An arginine on a strand of the target, a bacterial ASCH domain-containing protein, stood at the centre of this site, where the antibody's CDR-H3 loop met it with a salt bridge and backbone hydrogen bonds. Beside it lay a helix bearing both polar and hydrophobic side chains.

Target: MTEPKRIEAQIPDTATFFLAFPAPQKDLIDIAENPTEMVIVDGKNETKVIRGDFFRYPLGTMSNLICEITYGHDAAWTSRHLKQKYPYLEEDSMIAFFLFKKVKTTDNKD

Starting antibody Fv: VH: QVQLVQSGAEMKKPGASVKVSCKASGYTSTLYAAHWVRQAPGQGLEWMGWILMIPDYTNYAQKFQDWVTMTRDTSINTAYMELRLRSDDTAVYYCAREDLNTIYFSFLDWGQGTLVTVSS VL: DIQMTQSPSFLSASVGDRVTITCRASQGIEDYLAWYQQKPGKAPKLLIYAANRLERGVPSRFGGSGSGTEFTLTISSLQPEDFATYYCQQDYSTKRTFGPGTKVEIK

Backbone model:
Amino acid sequence: MTEPKRIEAQIPDTATFFLAFPAPQKDLIDIAENPTEMVIVDGKNETKVIRGDFFRYPLGTMSNLICEITYGHDAAWTSRHLKQKYPYLEEDSMIAFFLFKKVKTTDNKD
Amino acid sequence: QVQLVQSGAEMKKPGASVKVSCKASGYTSTLYAAHWVRQAPGQGLEWMGWILMIPDYTNYAQKFQDWVTMTRDTSINTAYMELRLRSDDTAVYYCAREDLNTIYFSFLDWGQGTLVTVSS
Amino acid sequence: DIQMTQSPSFLSASVGDRVTITCRASQGIEDYLAWYQQKPGKAPKLLIYAANRLERGVPSRFGGSGSGTEFTLTISSLQPEDFATYYCQQDYSTKRTFGPGTKVEIK
């Protein structure tokens, strides 16, 4: 029995959102080959989600729009944020933006 | 089905320039990088650089930095490679596509190649 | 730049043979390694991505292995249509580099 793929990320309150990751090829393959049902771990909280489509930008060319949807900040801010978190990133490093939708938690009581 | 269709063969003299086109058909998206790869007769593959379709952003191999210019016209989903030619630039020039919305960092789609012959 | 080497440069084999081609990177490239097949007069064709993943439609006799700096393409039972030149390519850097190629001919 295969457990859903788990990733650690801070997620917004919205039902649908993007998350951005540096895109090592292995991580993309792991995400793409697993079932779209995943679990995001945000501290103690676990949220079931459905993974949607993704796309990649070089760090230096991220659109302001996708960054504002993802972080609430423009591309310049997002680039600084990502470089602080991942100091090895360069301008041509690839960043993947993944679309997620929270799965509605149904009744867990018997 | 995606197809990359390149412009026809060229015969040039040293010092001239050549501009090779690569039109993507069967696409509804411009979310890709166009890569250019050349192959001299009897030789291996040599990567020249890439250009994003949106936005206009280029990355050239160091060897070609002063010799190549890559451009694109997103309205006709076409990438271009222009090279200032020297006598040793005879080669087949390929375009290749890297999709930015897939797991493929590799080149799944290739153009048919454009032979550029440089003769003195 | 990340330099790629291949061995052997040339290889003669019979139909049915197991063929092994080695590719080496000048620095660690994790699993960012592709293999291409090229027949005379044709564009290269992607066989393997991410070191060991078969592209759709590629026969299961092709296999890739390795990580870091050393990689291997294996053809488990060589077929007549497999006589071609094989190139490795790193895509760890957005500035790609190809290996010099391995030509596989019938013995």

Every structure and binding outcome here came from prediction, not measurement. Antibody residues carry H: or L: for the heavy or light chain and are numbered sequentially along each; target residues have no prefix.

## Candidate 1

H:Y57P with H:I103L was strongly disfavored by the calculation relative to the starting design. H:Tyr57 had rested against Thr61, and H:Ile103 against the hydrophobic patch of Leu28, Ile29 and Phe54. No reliable pose emerged. Proline may have distorted CDR-H2, or leucine's different branching may have fitted the patch poorly.

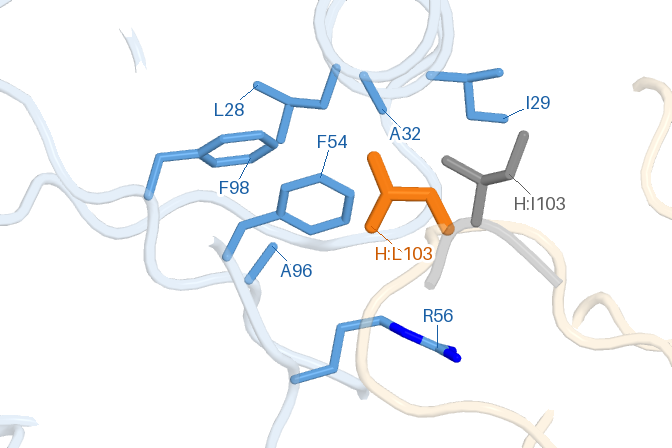
H:I103L, old side chain gray and new orange, among target residues in blue, including Leu28, Ile29 and Phe54. Only one of the repeated predictions is pictured each time, with dashes for its possible hydrogen bonds; the text goes by what most predictions agree on, which may be fewer bonds.

## Candidate 2

With L:D31L and L:D91Y, computed binding went down sharply. Both aspartates had only grazed Gln25, with L:Asp31 also near Lys26. The altered antibody could not be placed with confidence, but bulkier, uncharged side chains plausibly suited this polar edge badly.

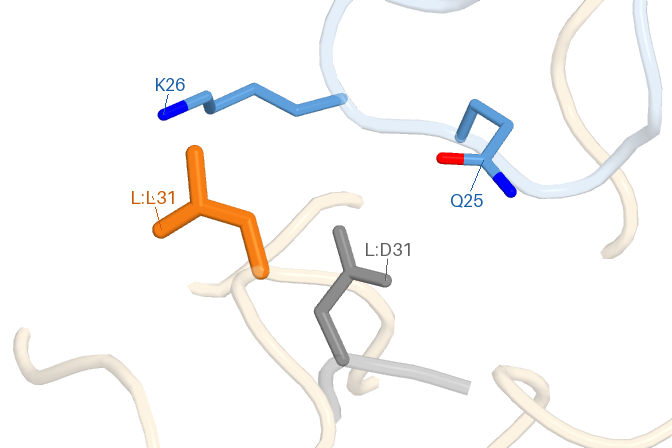
L:D31L beside target Gln25 and Lys26.

## Candidate 3

The pair L:A50F and L:T94R was expected to hurt. L:Ala50 had lightly brushed Gln25 and Ile29, while L:Thr94 had hydrogen-bonded to Asp92. Arginine can pair with aspartate, but it may have been too long here, or phenylalanine may have crowded the helix. The pose was too uncertain to tell.

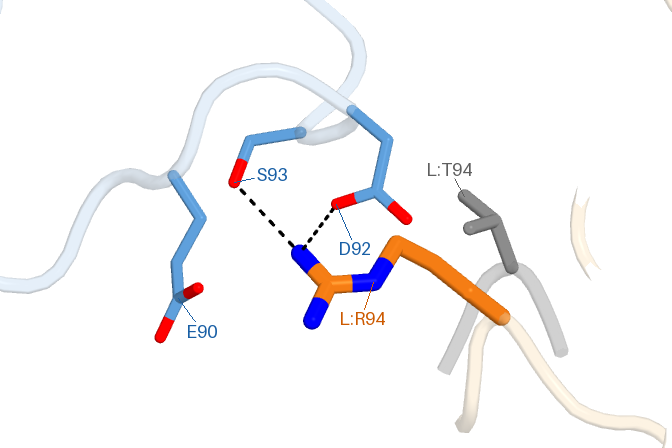
L:T94R near target Glu90, Asp92 and Ser93.

## Candidate 4

With H:Y104H and L:Y32W, computed binding went up, and both replacements entered the running best. H:His104 made a backbone hydrogen bond to Arg56, which the tyrosine had scarcely reached. L:Trp32 gave up its predecessor's hydrogen bonds to the Ala23 and Gln25 backbone, but stayed against Pro24 and Gln25 and extended to Ile29.

Elsewhere, H:Tyr57 gained contact with Asp92, and H:Phe105 with Pro24. Broader packing may have helped, though neither replacement was tested alone.

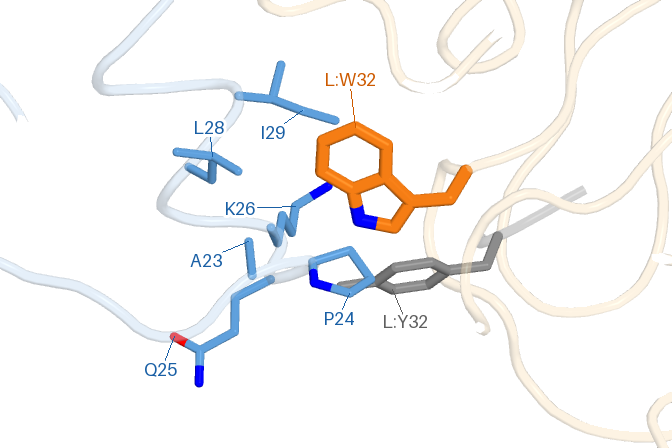
L:Y32W with target Ala23, Pro24, Gln25 and Ile29.

## Candidate 5

The candidate carrying H:N59Q and L:E30A was predicted to bind far more weakly. H:Gln59 kept the asparagine's hydrogen bond to Asp92 and added packing there. L:Ala30 lost the glutamate's hydrogen bond to the Lys26 backbone and found no lasting partner. That loss was the visible suspect, although the longer glutamine could also have carried a cost.

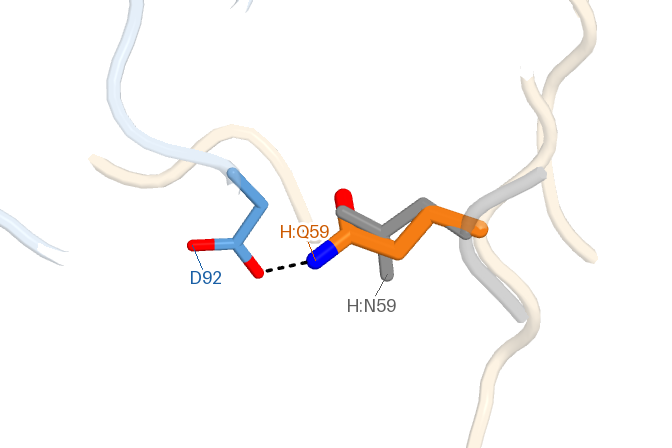
H:N59Q next to target Asp92.

## Candidate 6

H:N59P and H:F105Y together were expected to hurt badly, and gave no dependable pose. Proline lacks the amide with which H:Asn59 had bonded to Asp92. H:Phe105 had nestled against Ala23, Pro24 and Arg56, where an added hydroxyl may have lacked room or a partner.

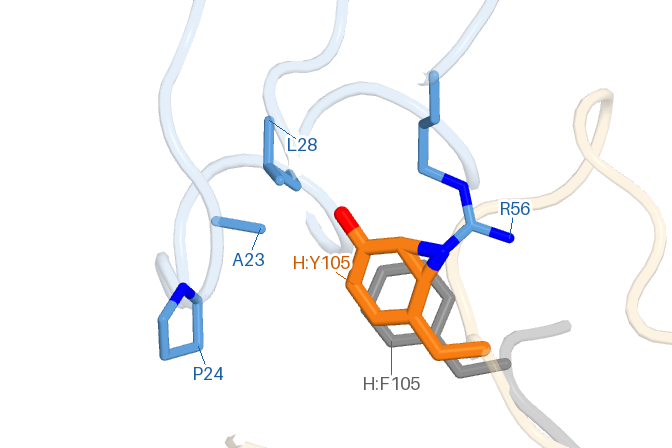
H:F105Y among target Ala23, Pro24, Leu28 and Arg56.

## Candidate 7

L:D31W with L:W32Y left computed binding about the same, and neither was kept. At L:31, a salt bridge to Lys26 gave way to tryptophan lying against Lys26 and Ile29. The restored L:Tyr32 left Ile29, stayed on Pro24 and hydrogen-bonded to the Gln25 backbone. The Ile29 contact thus moved one position along the loop, and gains may have balanced losses.

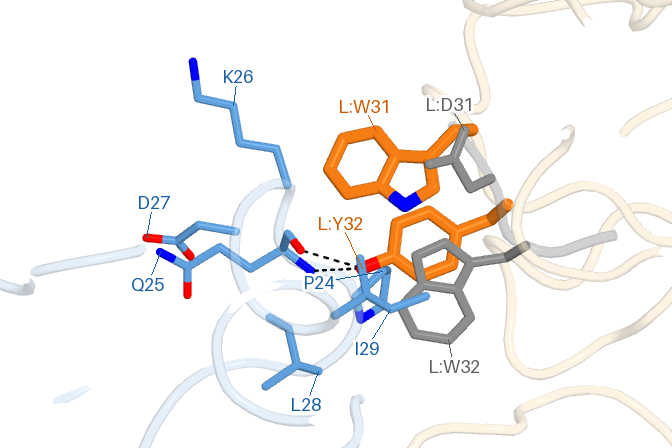
L:W32Y and L:D31W with target Pro24, Gln25, Lys26 and Ile29.

## Candidate 8

After H:F105N and L:W32Y, computed binding went down. H:Asn105 hydrogen-bonded to Arg56 but lost the ring's packing against Ala23, Pro24 and Arg56. L:Tyr32 again exchanged Ile29 for a bond to the Gln25 backbone, and H:Ile103 picked up Phe98. The new contacts apparently did not repay the lost nonpolar ones.

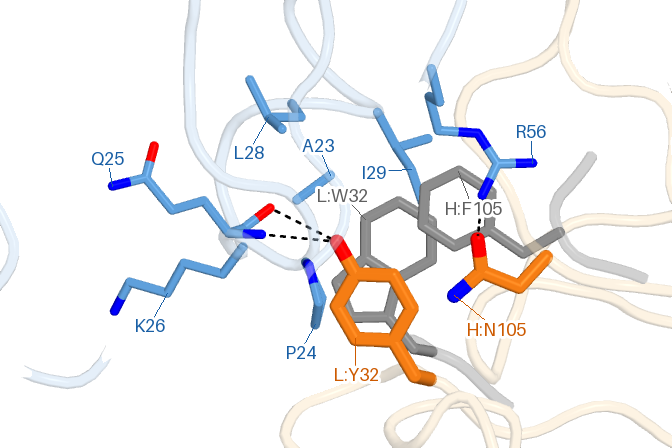
L:W32Y and H:F105N with target Ala23, Pro24, Gln25, Ile29 and Arg56.

## Candidate 9

H:F105W combined with L:Y49T was heavily disfavored by the calculation. Tryptophan may have overfilled the space H:Phe105 occupied by Ala23, Pro24 and Arg56. The framework residue L:Tyr49 had only skimmed Glu33, but might have supported nearby loops. Without a trustworthy pose, both ideas remained conjecture.

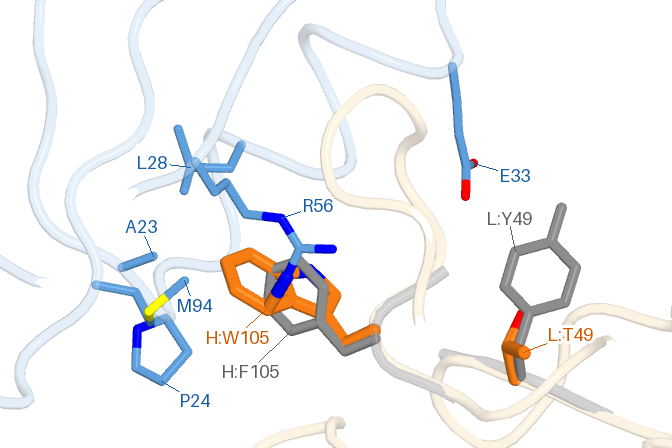
H:F105W and L:Y49T with target Ala23, Pro24, Glu33 and Arg56.

## Candidate 10

With H:N59D and L:R53L, the antibody was predicted to bind much more weakly. Its placement was uncertain, but the earlier contacts suggested an electrostatic cause. H:Asp59 put a negative charge where asparagine had bonded to the acidic Asp92. L:Leu53 removed the charge of an arginine that had lain along Ile29 and formed a salt bridge with Glu33.

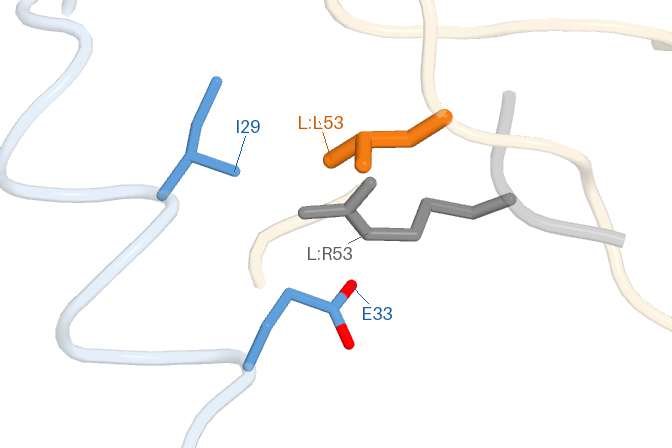
L:R53L beside target Ile29 and Glu33.

## Candidate 11

With H:Y57K and L:W32D, the antibody was predicted to bind much more tightly, and it became the running best. H:Tyr57 had touched Pro58, Thr61 and Asp92, whereas the lysine kept only Thr61. L:Asp32 traded tryptophan's packing against Pro24, Gln25 and Ile29 for a hydrogen bond to Gln25.

The pose also shifted. H:Trp50 reached Thr61, and H:Pro55 moved from Thr61 to target Tyr57 and Met62, while H:Leu52 left Pro58 and H:Asn59 lost its bond to Asp92. Shedding two large rings may have let the antibody settle more favorably, but the local contacts alone did not explain so large a gain, and neither replacement could be credited separately.

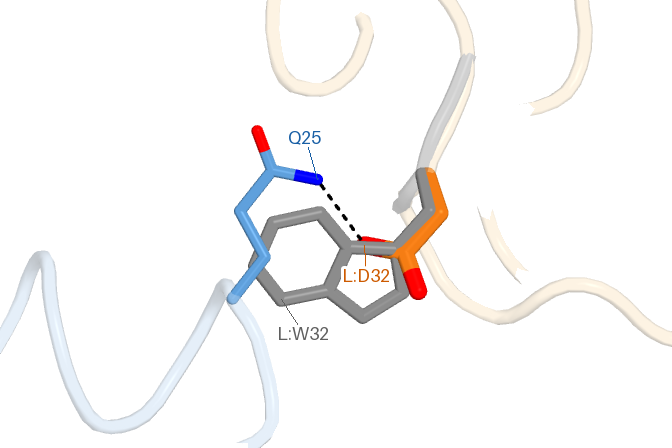
L:W32D by target Gln25, with the old binder laid onto the new pose.

## Candidate 12

H:T102S and H:F105L sent computed binding steeply down. H:Ser102 preserved the backbone hydrogen bond to Arg56. In the shifted pose, H:Phe105 had lain against Gln25, Leu28, Arg56 and Met94; leucine lost Leu28, Met94 and a backbone bond to Gln25.

The contact of H:Trp50 with Thr61 also disappeared, as did hydrogen bonds from L:Asp91 to Gln25 and from L:Ser93 to Asp92. An underfilled pocket may have loosened the wider interface, though serine could have contributed.

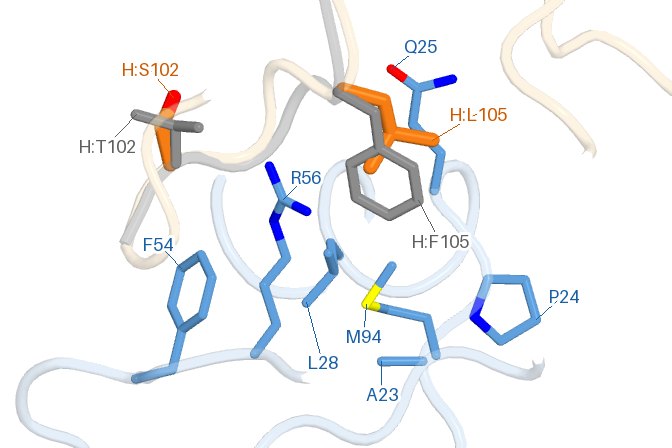
H:F105L and H:T102S with target Gln25, Leu28, Arg56 and Met94.

## Candidate 13

The replacements H:P55F and H:N101L were expected to hurt severely, and no convincing complex was modelled. H:Pro55 had fitted against target Tyr57, Met62 and Ser63, while H:Asn101 had hardly met Phe54 and Phe55. Exchanging a compact, loop-stiffening proline for a large ring seemed the likelier cause.

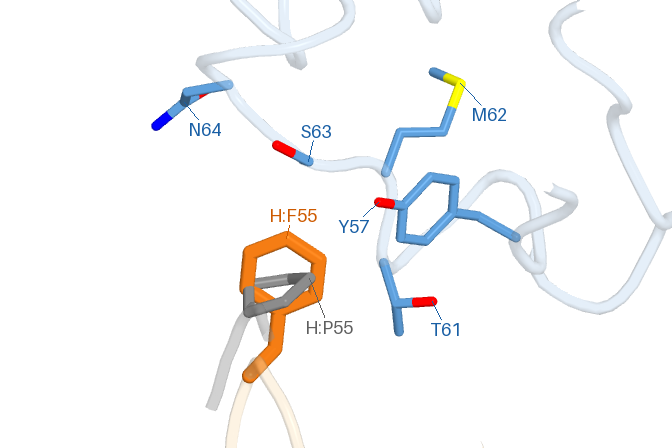
H:P55F near target Tyr57, Met62 and Ser63.

## Candidate 14

H:W50Y plus H:N101F made little difference to computed binding, and the running best stood. H:Trp50 had covered Pro58 and Thr61, but tyrosine merely grazed Pro58. H:Phe101 settled against Phe55, firming up the asparagine's marginal contact, while L:Ser93 lost its bond to Asp92. These changes may have cancelled out.

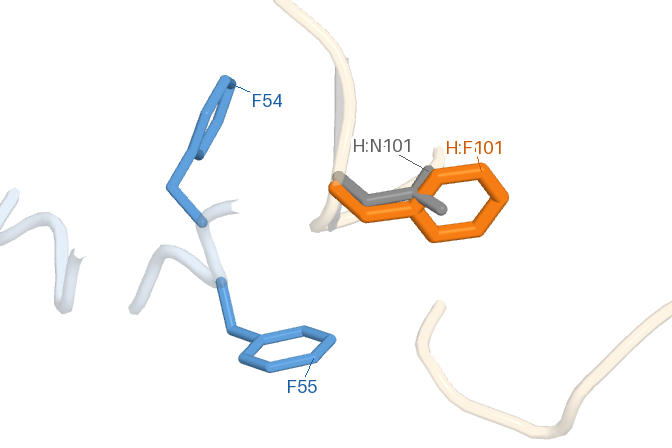
H:N101F beside target Phe54 and Phe55.

## Candidate 15

H:L52I with L:D91E was neither favored nor disfavored by the calculation, and was not carried forward. The aliphatic contact at H:52 moved from Thr61 to Pro58, and L:Glu91 retained the aspartate's hydrogen bond to Gln25. Both replacements conserved side-chain chemistry, which probably explained the tolerance.

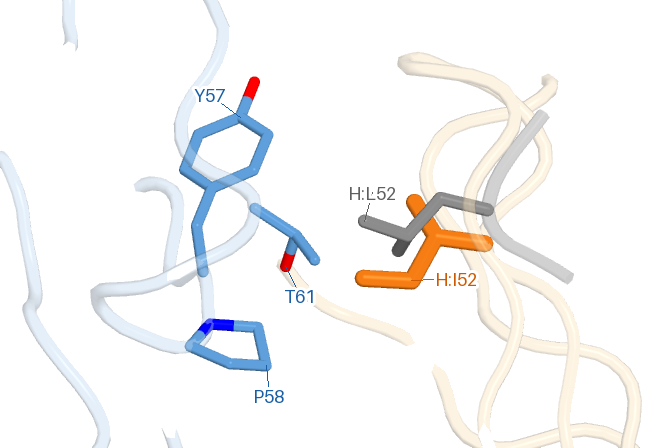
H:L52I with target Tyr57, Pro58 and Thr61.

## Candidate 16

Following H:D99S and H:I103F, computed binding went down a long way. H:Ser99 kept the backbone bond to Arg56. H:Phe103 still touched Leu28 and Phe54, but met Ala32 instead of Ile29. The pose shifted, separating H:Trp50 from Thr61 and breaking the bond from L:Ser93 to Asp92. The larger ring may have displaced the antibody, or the lost aspartate may have helped shape CDR-H3.

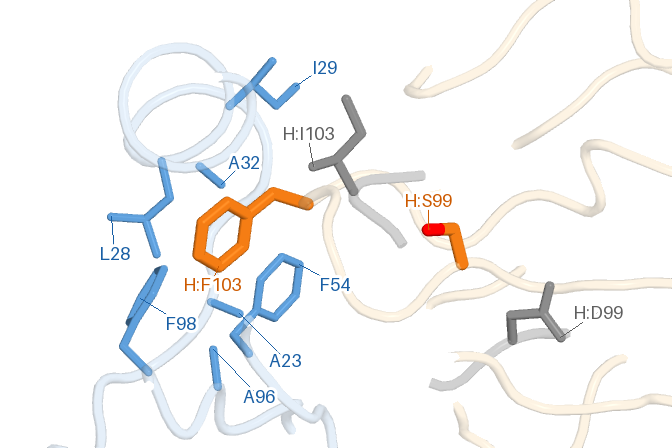
H:I103F and H:D99S with target Leu28, Ile29, Ala32 and Phe54.

## Candidate 17

H:N101A with H:H104Y was favored by the calculation, and both were kept. H:Ala101 remained at the fringe of Phe54 and Phe55, like the asparagine. H:Tyr104 made the same backbone bond to Arg56 as histidine, so that bond did not require histidine. H:Leu100 gained packing against Arg56, while H:Trp50 lost Thr61. A small adjustment of CDR-H3 was a possible cause, since contacts at the replaced positions offered no explanation.

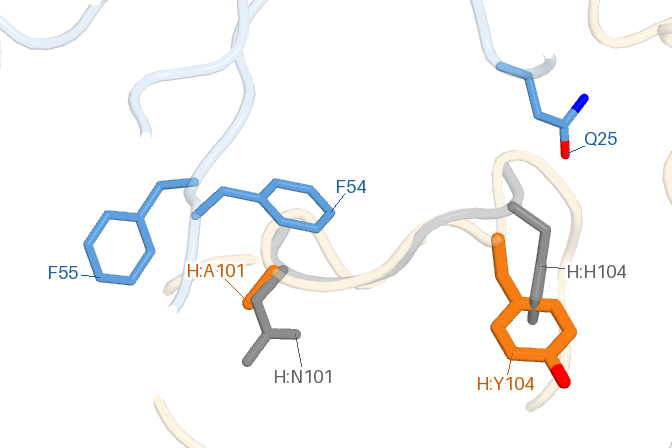
H:H104Y and H:N101A with target Gln25, Phe54 and Phe55.

## The resulting design

Candidate 17 was the best overall, with a confidently modelled interface and far tighter predicted binding than the start. Its net replacements were H:Y57K, H:N101A and L:Y32D, as H:104 had returned to tyrosine.

Final antibody Fv: VH: QVQLVQSGAEMKKPGASVKVSCKASGYTSTLYAAHWVRQAPGQGLEWMGWILMIPDKTNYAQKFQDWVTMTRDTSINTAYMELRLRSDDTAVYYCAREDLATIYFSFLDWGQGTLVTVSS VL: DIQMTQSPSFLSASVGDRVTITCRASQGIEDDLAWYQQKPGKAPKLLIYAANRLERGVPSRFGGSGSGTEFTLTISSLQPEDFATYYCQQDYSTKRTFGPGTKVEIK

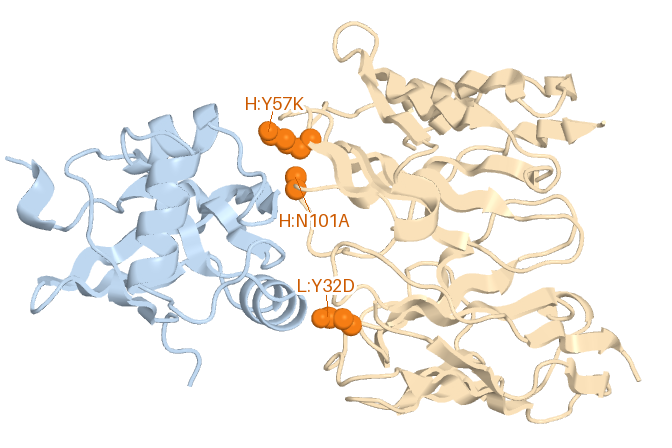
The whole final complex, with the target pale blue, the binder pale orange and side chains that differ from the start as orange spheres.

The predictions favored a binder that wrapped CDR-H3 around Arg56, with a salt bridge from H:Glu98 and backbone hydrogen bonds from H:Asp99, H:Leu100, H:Thr102 and H:Tyr104. Alongside, they favored hydrophobic side chains of a particular size: isoleucine at H:103 against Leu28, Ile29 and Phe54, and phenylalanine at H:105 against Gln25, Leu28, Arg56 and Met94. In CDR-H2, the preferred design set a compact H:Pro55 against target Tyr57, Met62 and Ser63, with H:Trp50 on Pro58 and both H:Leu52 and H:Lys57 on Thr61.

From the light chain, the predictions favored polar partners: acidic residues at L:32 and L:91 for Gln25, arginine at L:53 for Glu33, and small hydroxyl-bearing residues at L:93 and L:94 for Asp92. Conservative changes at H:52 and L:91 appeared tolerable.

Because replacements came in pairs, the warnings for individual positions remained inferences. The calculation pointed away from reshaping H:103 or H:105, putting proline at H:57 or H:59, enlarging H:55, placing an acid opposite Asp92, and stripping the charge from L:30, L:53 or L:91.